# Mutating a minibinder against a MarR family regulator

The target is a MarR family transcriptional regulator from Sphingomonadales.

Target sequence: MTQAAPNLDDLIANPEGPLAQFLCFSVYSTGLAFNRLYKPLLDRLGLTYLQYITLIALSRRDDQTVKELGEALFLESNTLTPLLKRLEASNLLTRRRDTADERVVRLALTAQGREVLREARCVPGEVLEATGMAVEELIALNDQLKVLRGNLQAGAR

Starting binder: DLRALLRSDDSAARRAAAFDLMEGSFDPDEVEEALDAIEDDDDPDIKAVRRYLRRVLREERERRRR

Here is the predicted structure of the unmutated complex.
Amino acid sequence: MTQAAPNLDDLIANPEGPLAQFLCFSVYSTGLAFNRLYKPLLDRLGLTYLQYITLIALSRRDDQTVKELGEALFLESNTLTPLLKRLEASNLLTRRRDTADERVVRLALTAQGREVLREARCVPGEVLEATGMAVEELIALNDQLKVLRGNLQAGAR
Amino acid sequence: DLRALLRSDDSAARRAAAFDLMEGSFDPDEVEEALDAIEDDDDPDIKAVRRYLRRVLREERERRRR
Repeated sequence: MTQAAPNLDDLIANPEGPLAQFLCFSVYSTGLAFNRLYKPLLDRLGLTYLQYITLIALSRRDDQTVKELGEALFLESNTLTPLLKRLEASNLLTRRRDTADERVVRLALTAQGREVLREARCVPGEVLEATGMAVEELIALNDQLKVLRGNLQAGAR
Repeated sequence: DLRALLRSDDSAARRAAAFDLMEGSFDPDEVEEALDAIEDDDDPDIKAVRRYLRRVLREERERRRR
């Protein structure tokens, strides 16, 4: 019995390259494309992508703990701590010890952090334009990505 | 004014404004006003945003009641 191998010429001729058929690479490279799209939009505001999603996350759920934010952003503490220090130094958020448990650090947006997000208000619509997709299609895609990510995190298969 | 953009005759402008609200910063009072503005909009993209925002607002209200 002979196992058929992919035809190398067909893989190379694919305009997306030899990994075009690999789902995991498609997800990875889509993430890279989003970051490259966001960069010029956020550079005008003086923000990196991680700073931007951190501020968005806090606008959606203020007074989060550092642990909760790290889980929400899928960030390890060695990435998260210096990110939070830079945002605090720029007066975009504050950090404080929890009143009930001093080992817990809580985060809140400042007025200036909210002002930066107001200046960023049009960023999502500009990204929508670049996708070339209907909002309903994007919502459906995101729902499927959430299911996939949840399954991968659980190690179900 | 977000409400005025959501009522624009330009469908691309309405969709962009709705997406700004869906993926941008969240303010419950602003979302409640926007939902009033798009309550009767039959555009499929606006309907999708409306369903999403109603869910998010409901989850926020439950969180605040704790």

All structures and outcomes here are computer predictions, and none was measured in a laboratory.

## Round 1: Asp1Ser, Asp20Val and Met22Leu

Is the Asp1Ser, Asp20Val, Met22Leu variant predicted to bind less well than the starting design? No, comparable binding is expected. Neither binder settles into a reliable position on the target, so there are no contacts to compare. The starting design remains the template, the best design so far, on which each new round builds.

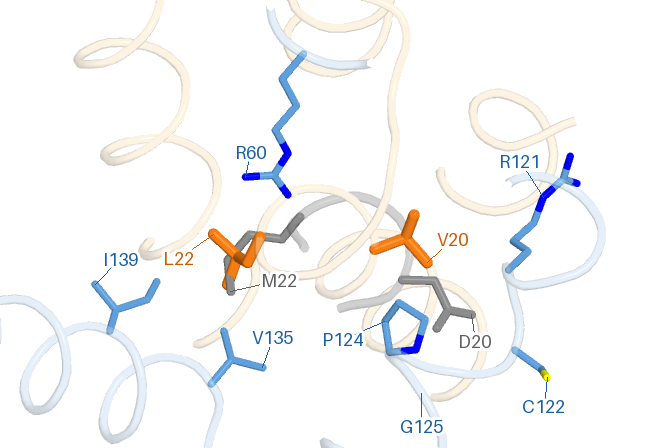
Met22Leu and Asp20Val (old side chains gray, new ones orange) appear with target residues in blue, including Arg60, Arg121 and Pro124. Here and below, any dashes link polar atoms that lie close in one sampled model; only those that persist from model to model count as bonds in the text.

## Round 2: Arg15Phe

Is Arg15Phe predicted to help or hurt? It hurts, and is dropped. An aromatic ring replaces a positive charge in the binder's second helix, but both placements are too uncertain to explain the loss.

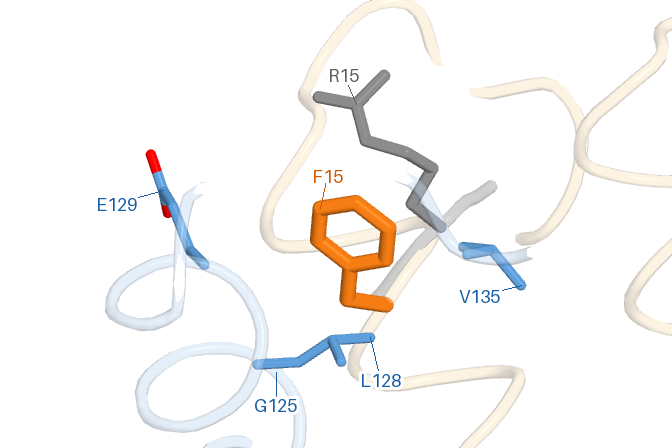
Arg15Phe is shown with target Leu128, Glu129 and Val135, the old binder overlaid on the new pose.

## Round 3: Val56Glu

Does Val56Glu make the modelled binder stickier? Yes, it is predicted to be stickier, and it becomes the template. The binder now takes a defined position, yet Glu56, in its fourth helix, holds no consistent contact with the target. The benefit may be indirect, since glutamate generally suits an exposed helix better than valine does.

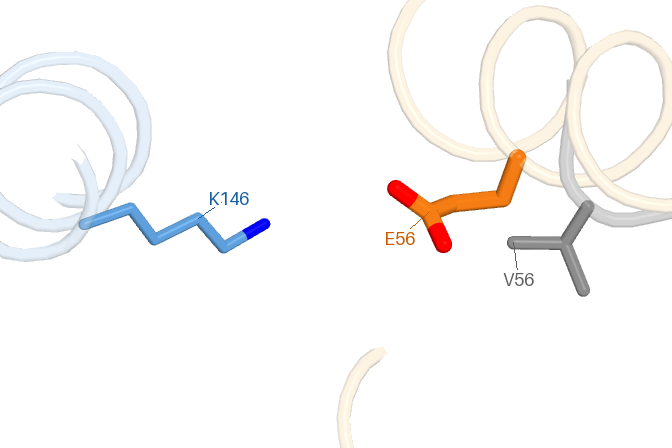
Val56Glu is shown with target Lys146.

## Round 4: Arg55Tyr and Glu56Gly

Were the binder to carry Arg55Tyr and Glu56Gly, how would it fare against the template? Far worse, by prediction, so both are discarded. Binder Arg55 forms a salt bridge with target Asp143, despite lying near the like-charged target Lys146. Tyrosine cannot keep that bridge, and glycine tends to loosen a helix. Either could explain why the variant has no reliable placement.

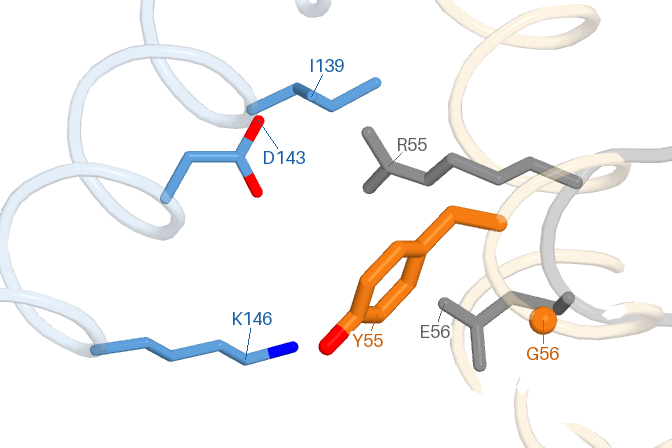
Arg55Tyr and Glu56Gly are shown with target Ile139, Asp143 and Lys146.

## Round 5: Pro28Tyr

Is the Pro28Tyr variant predicted to bind less well than the template? No, better binding is expected, and Tyr28 is kept. Neither residue touches the target consistently from this spot in the third helix, so the effect is probably indirect.

The second helix, however, changes its contacts. Binder Ala16, Phe19 and Asp20 now rest against target Gly125, Pro124 and Arg121, respectively. In exchange, binder Arg15 loses a salt bridge to target Glu129, Met22 a backbone hydrogen bond to target Arg60, and Glu23 its packing on target Leu128.

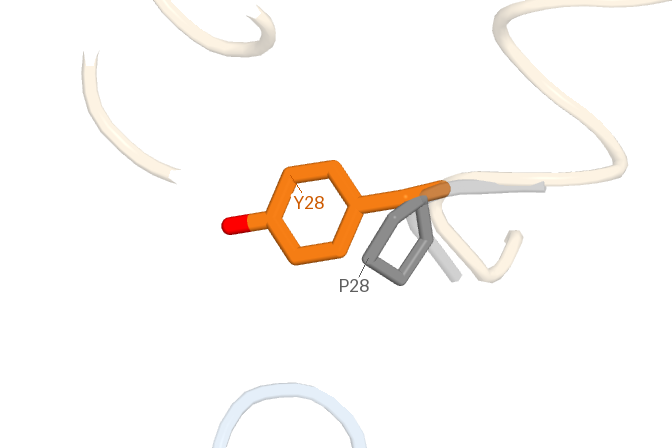
Pro28Tyr is shown with no target residue near enough to draw.

## Round 6: Glu23Phe and Arg51Ala

Are Glu23Phe and Arg51Ala predicted to help or hurt? They hurt, and the template stands. Binder Glu23 lies against target Pro124 and has a backbone hydrogen bond with target Arg60, whereas phenylalanine only grazes them. Alanine at 51 gives up a salt bridge to target Glu136. Binder Met22 regains its bond to target Arg60, but Ser25 loses one to target Arg121. Both mutations give up contacts, so the blame cannot be divided.

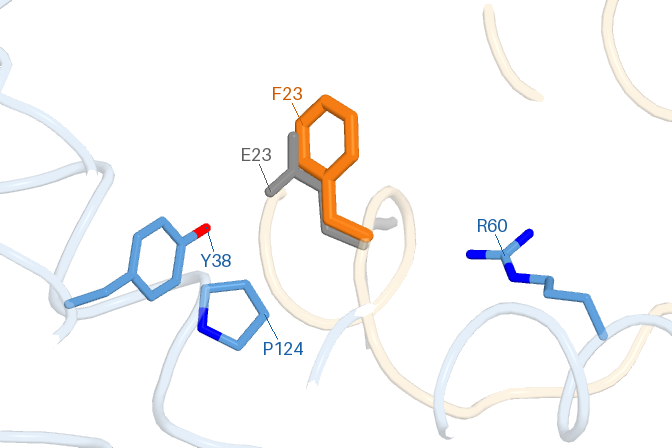
Glu23Phe is shown with target Tyr38, Arg60 and Pro124.

## Round 7: Ser25Ile

Does Ser25Ile make the modelled binder stickier? No, it is predicted to be less sticky, so it is set aside. Ser25, in a binder loop, hydrogen-bonds to the backbone of target Leu117 and has a backbone bond with target Arg121. Isoleucine keeps the packing on Leu117 and adds target Ile56, but makes neither bond. A bulky, branched side chain may keep this loop from lying close.

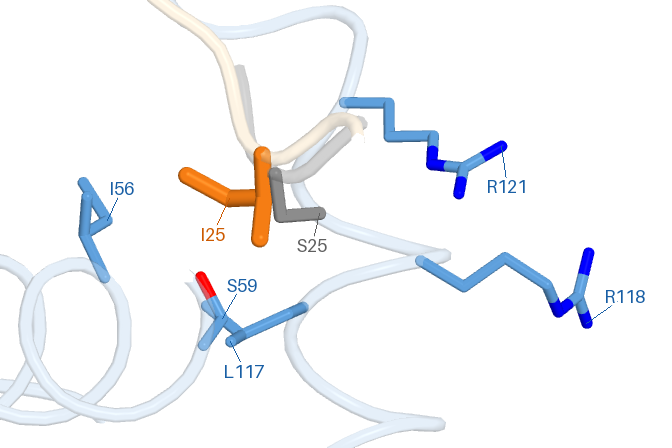
Ser25Ile is shown with target Ile56, Leu117 and Arg121.

## Round 8: Ala16Leu and Phe26Trp

With Ala16Leu and Phe26Trp, how would the binder fare against the template? Likely far worse, and neither is kept. Binder Ala16 sits against target Gly125, and the loop residue Phe26 against target Arg121. With both enlarged, the binder has no dependable position. Crowding is plausible, though its source is unclear.

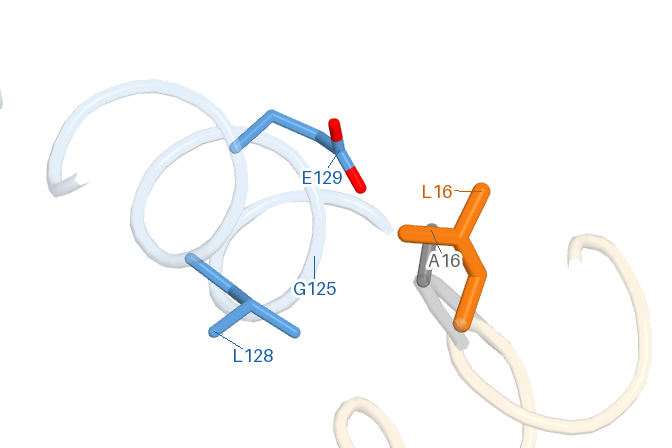
Ala16Leu is shown with target Gly125, Leu128 and Glu129.

## Round 9: Phe26Trp and Asp45Met

Is the Phe26Trp, Asp45Met variant expected to bind less well than the template? Yes, much weaker binding is predicted, and it is rejected. Binder Asp45, in the fourth helix, leans on target Val135 and hydrogen-bonds to its backbone, a bond methionine is poorly suited to make. The placement again becomes uncertain. Trp26 features in both this loss and the previous one, making it a suspect, but it is never tested alone.

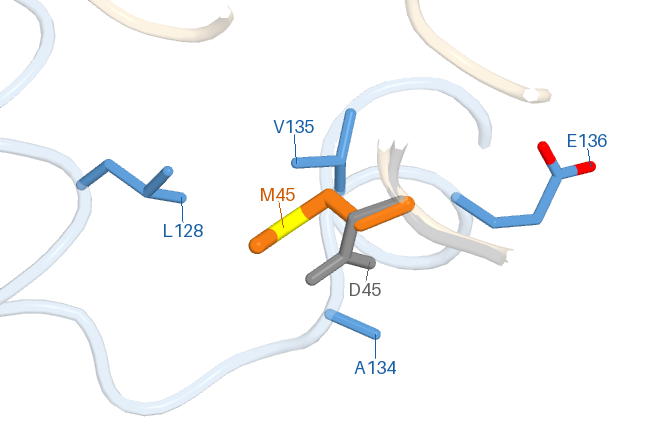
Asp45Met is shown with target Val135 and Glu136, the variant overlaid on the template's pose.

## Round 10: Arg15Asp and Glu30Gln

Are Arg15Asp and Glu30Gln predicted to help or hurt? They hurt badly, and are dropped. Binder Arg15 only brushes target Leu128, while Glu30, in the third helix, forms a salt bridge with target Arg121. The variant has no reliable placement, perhaps because glutamine removes that charge pairing, or because Arg15 matters more than its light contact suggests.

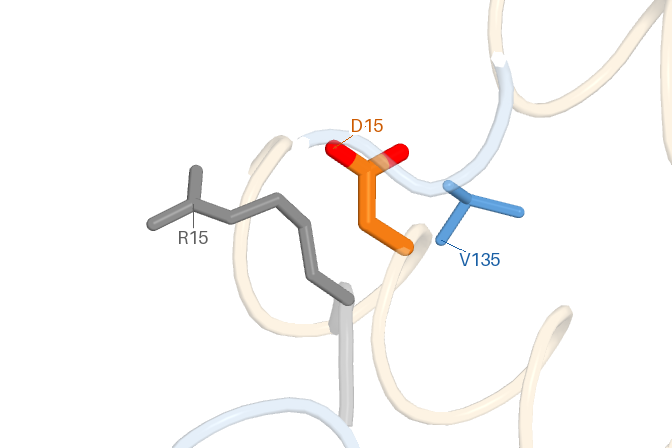
Arg15Asp is shown with target Val135.

## Round 11: Asp20Val and Ser25Gly

Do Asp20Val and Ser25Gly make the modelled binder stickier? Yes, it is predicted to be stickier, and both join the template. Binder Asp20 packs against target Arg121 and Cys122 and bonds to the backbone of target Gly125, while valine only skims this area. Gly25 trades serine's contacts for a backbone hydrogen bond with target Ser59.

The whole binder shifts. Its Phe26 and Tyr28 engage target Arg60, and its Asp45 bonds to the backbone of target Glu136. Binder Ala16 and Phe19 leave target Gly125, and Glu23 loses its bond to Arg60. Glycine may give the loop room that isoleucine denied it, although Val20 could share the credit.

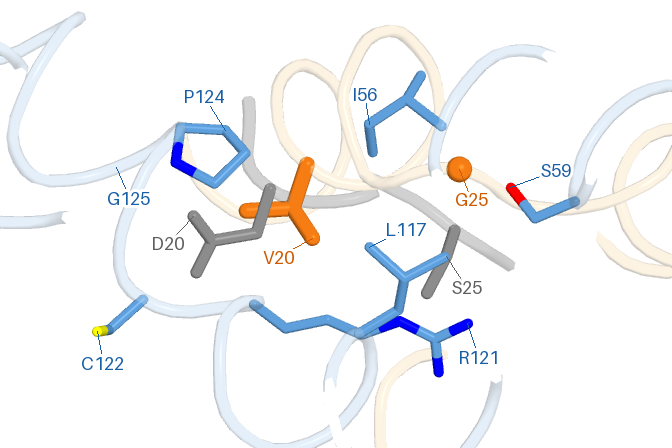
Ser25Gly and Asp20Val are shown with target Ser59, Leu117, Arg121 and Gly125.

## Round 12: Ala16Arg and Pro44Arg

Were the binder to carry Ala16Arg and Pro44Arg, how would it fare against the template? Likely better, and both are carried forward. The old residues make only glancing contacts. Binder Arg16 now packs on target Gly125, bonds to its backbone and forms a salt bridge with target Glu129. Arg44, in the fourth helix, pairs with target Glu136. Long, positive side chains appear to suit this acidic stretch, though their separate contributions are unknown.

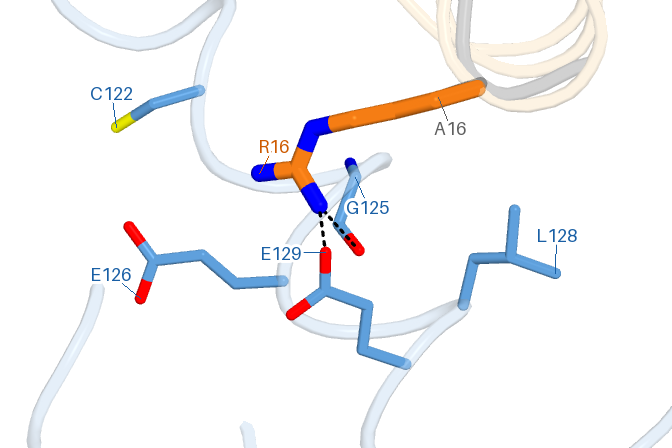
Ala16Arg is shown with target Gly125, Leu128 and Glu129.

## Round 13: Phe26Tyr and Asp27Thr

Is the Phe26Tyr, Asp27Thr variant predicted to bind less well than the template? No, comparable binding is expected, so the template stays. Binder Tyr26 keeps phenylalanine's packing on target Arg121 and has a backbone bond with target Arg60. Thr27 touches Arg60 more lightly than aspartate does. The loop seems to tolerate these modest changes in size.

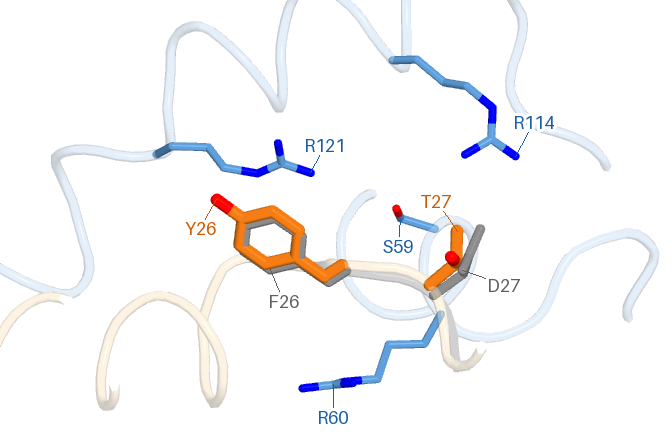
Phe26Tyr and Asp27Thr are shown with target Ser59, Arg60 and Arg121.

## Round 14: Val31Leu and Ala48Ile

Are Val31Leu and Ala48Ile predicted to help or hurt? They hurt greatly, and are discarded. Locally, packing increases: binder Leu31 presses on target Arg60, which valine only grazes, and Ile48 adds target Ile139 to alanine's contact with Glu136. Elsewhere, binder Gly25 and Asp45 lose their hydrogen bonds to target Ser59 and Glu136, and Arg55 its salt bridge to target Asp143. The added bulk may wedge the surfaces apart.

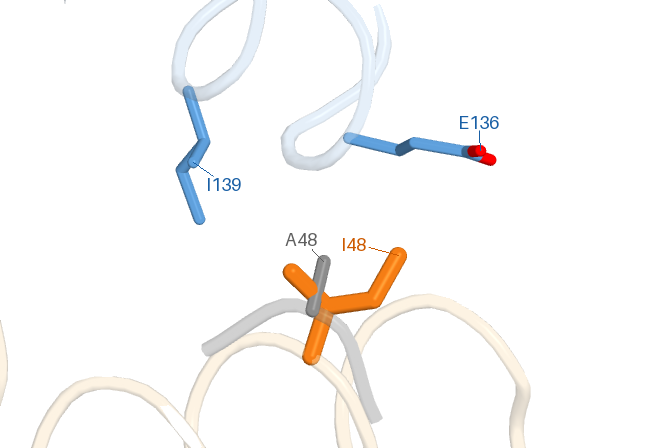
Ala48Ile is shown with target Glu136 and Ile139.

## Round 15: Asp27Ser, Lys47Ala and Tyr52Val

Do Asp27Ser, Lys47Ala and Tyr52Val make the modelled binder stickier? Yes, it is predicted to be stickier, and all three enter the template. Binder Val52 nestles against target Ile139, which tyrosine only brushes. Ser27 loosens the contact with target Arg60, and position 47 has no lasting contact either way. The compact hydrophobic fit of Val52 is a plausible cause, but it is not isolated.

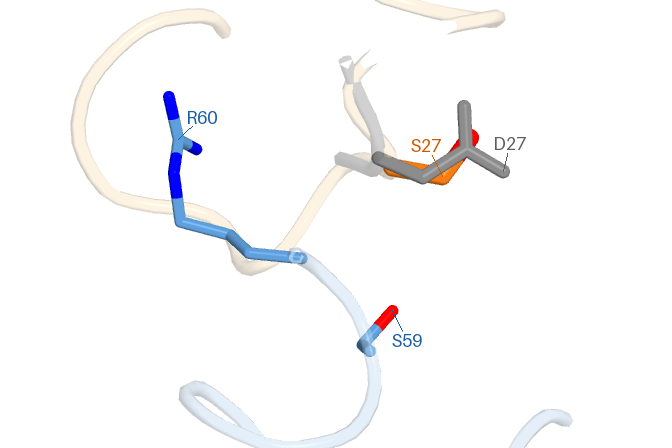
Asp27Ser is shown with target Ser59 and Arg60.

## Round 16: Arg16His, Asp45Val and Ala48Ile

With Arg16His, Asp45Val and Ala48Ile, how would the binder fare against the template? Likely far worse, so none is kept. Binder His16 packs on target Gly125 and Leu128 but loses arginine's hydrogen bond and salt bridge. Val45 avoids aspartate's like-charge approach to target Glu136, yet forfeits the bond to its backbone. Ile48 moves onto target Ile139, and binder Val52 loses its contact there. Extra nonpolar contact apparently cannot repay these losses.

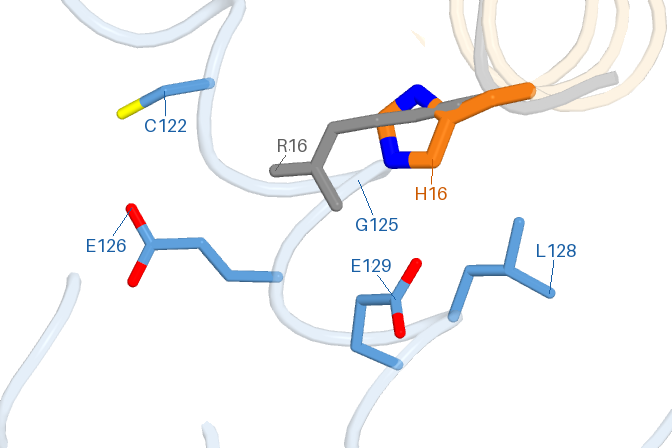
Arg16His is shown with target Gly125, Leu128 and Glu129.

## Round 17: Phe26Asp, Val31Trp and Val49Glu

Is the Phe26Asp, Val31Trp, Val49Glu variant expected to bind less well than the template? Yes, far weaker binding is predicted, and it is rejected. Aspartate removes the binder's ring from target Arg121, tryptophan adds bulk beside target Arg60, and glutamate puts a charge where valine skims the nonpolar target Val135 and Ile139. Any of these might explain the loss of a dependable placement.

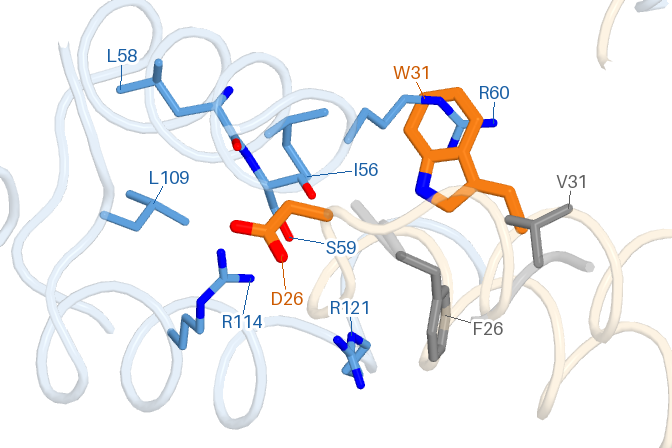
Phe26Asp and Val31Trp are shown with target Ser59, Arg60 and Arg121, the variant overlaid on the template's pose.

## The best design

The best design is the template from round 15, with a confidently modelled interface and far better predicted binding than the start. It carries Ala16Arg, Asp20Val, Ser25Gly, Asp27Ser, Pro28Tyr, Pro44Arg, Lys47Ala, Tyr52Val and Val56Glu.

Final binder: DLRALLRSDDSAARRRAAFVLMEGGFSYDEVEEALDAIEDDDDRDIAAVRRVLRRELREERERRRR

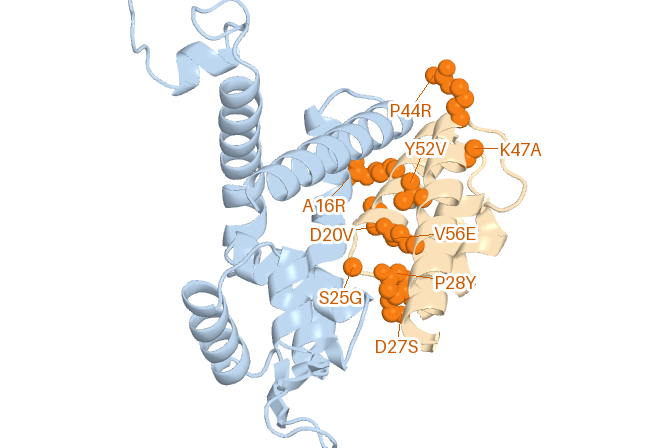
The final complex shows the target in pale blue, the binder in pale orange and the mutated side chains as orange spheres.

## What this target wants

The predictions favor hydrophobic packing flanked by complementary charges. Binder Phe19 covers target Pro124, Leu128, Val135 and Leu138, while Met22 and Val52 meet target Ile139. Arginines at binder positions 16 and 44 pair with target Glu129 and Glu136, and glutamates at 56 and 60 pair with target Arg60 and Arg61.

They also favor a close-fitting binder loop, with glycine at 25 and phenylalanine or tyrosine at 26 against target Arg121. Backbone hydrogen bonds tie binder positions 22, 25, 26 and 28 to target Ser59 or Arg60. In the fourth helix, Asp45 bonds to the target's backbone, with the small Ala48 nearby.

Isoleucine at binder position 25 is disfavored. On the less certain evidence of combined mutations, so are tryptophan or aspartate at 26, extra bulk at 31 or 48, and swapping hydrogen bonds or salt bridges for nonpolar contact.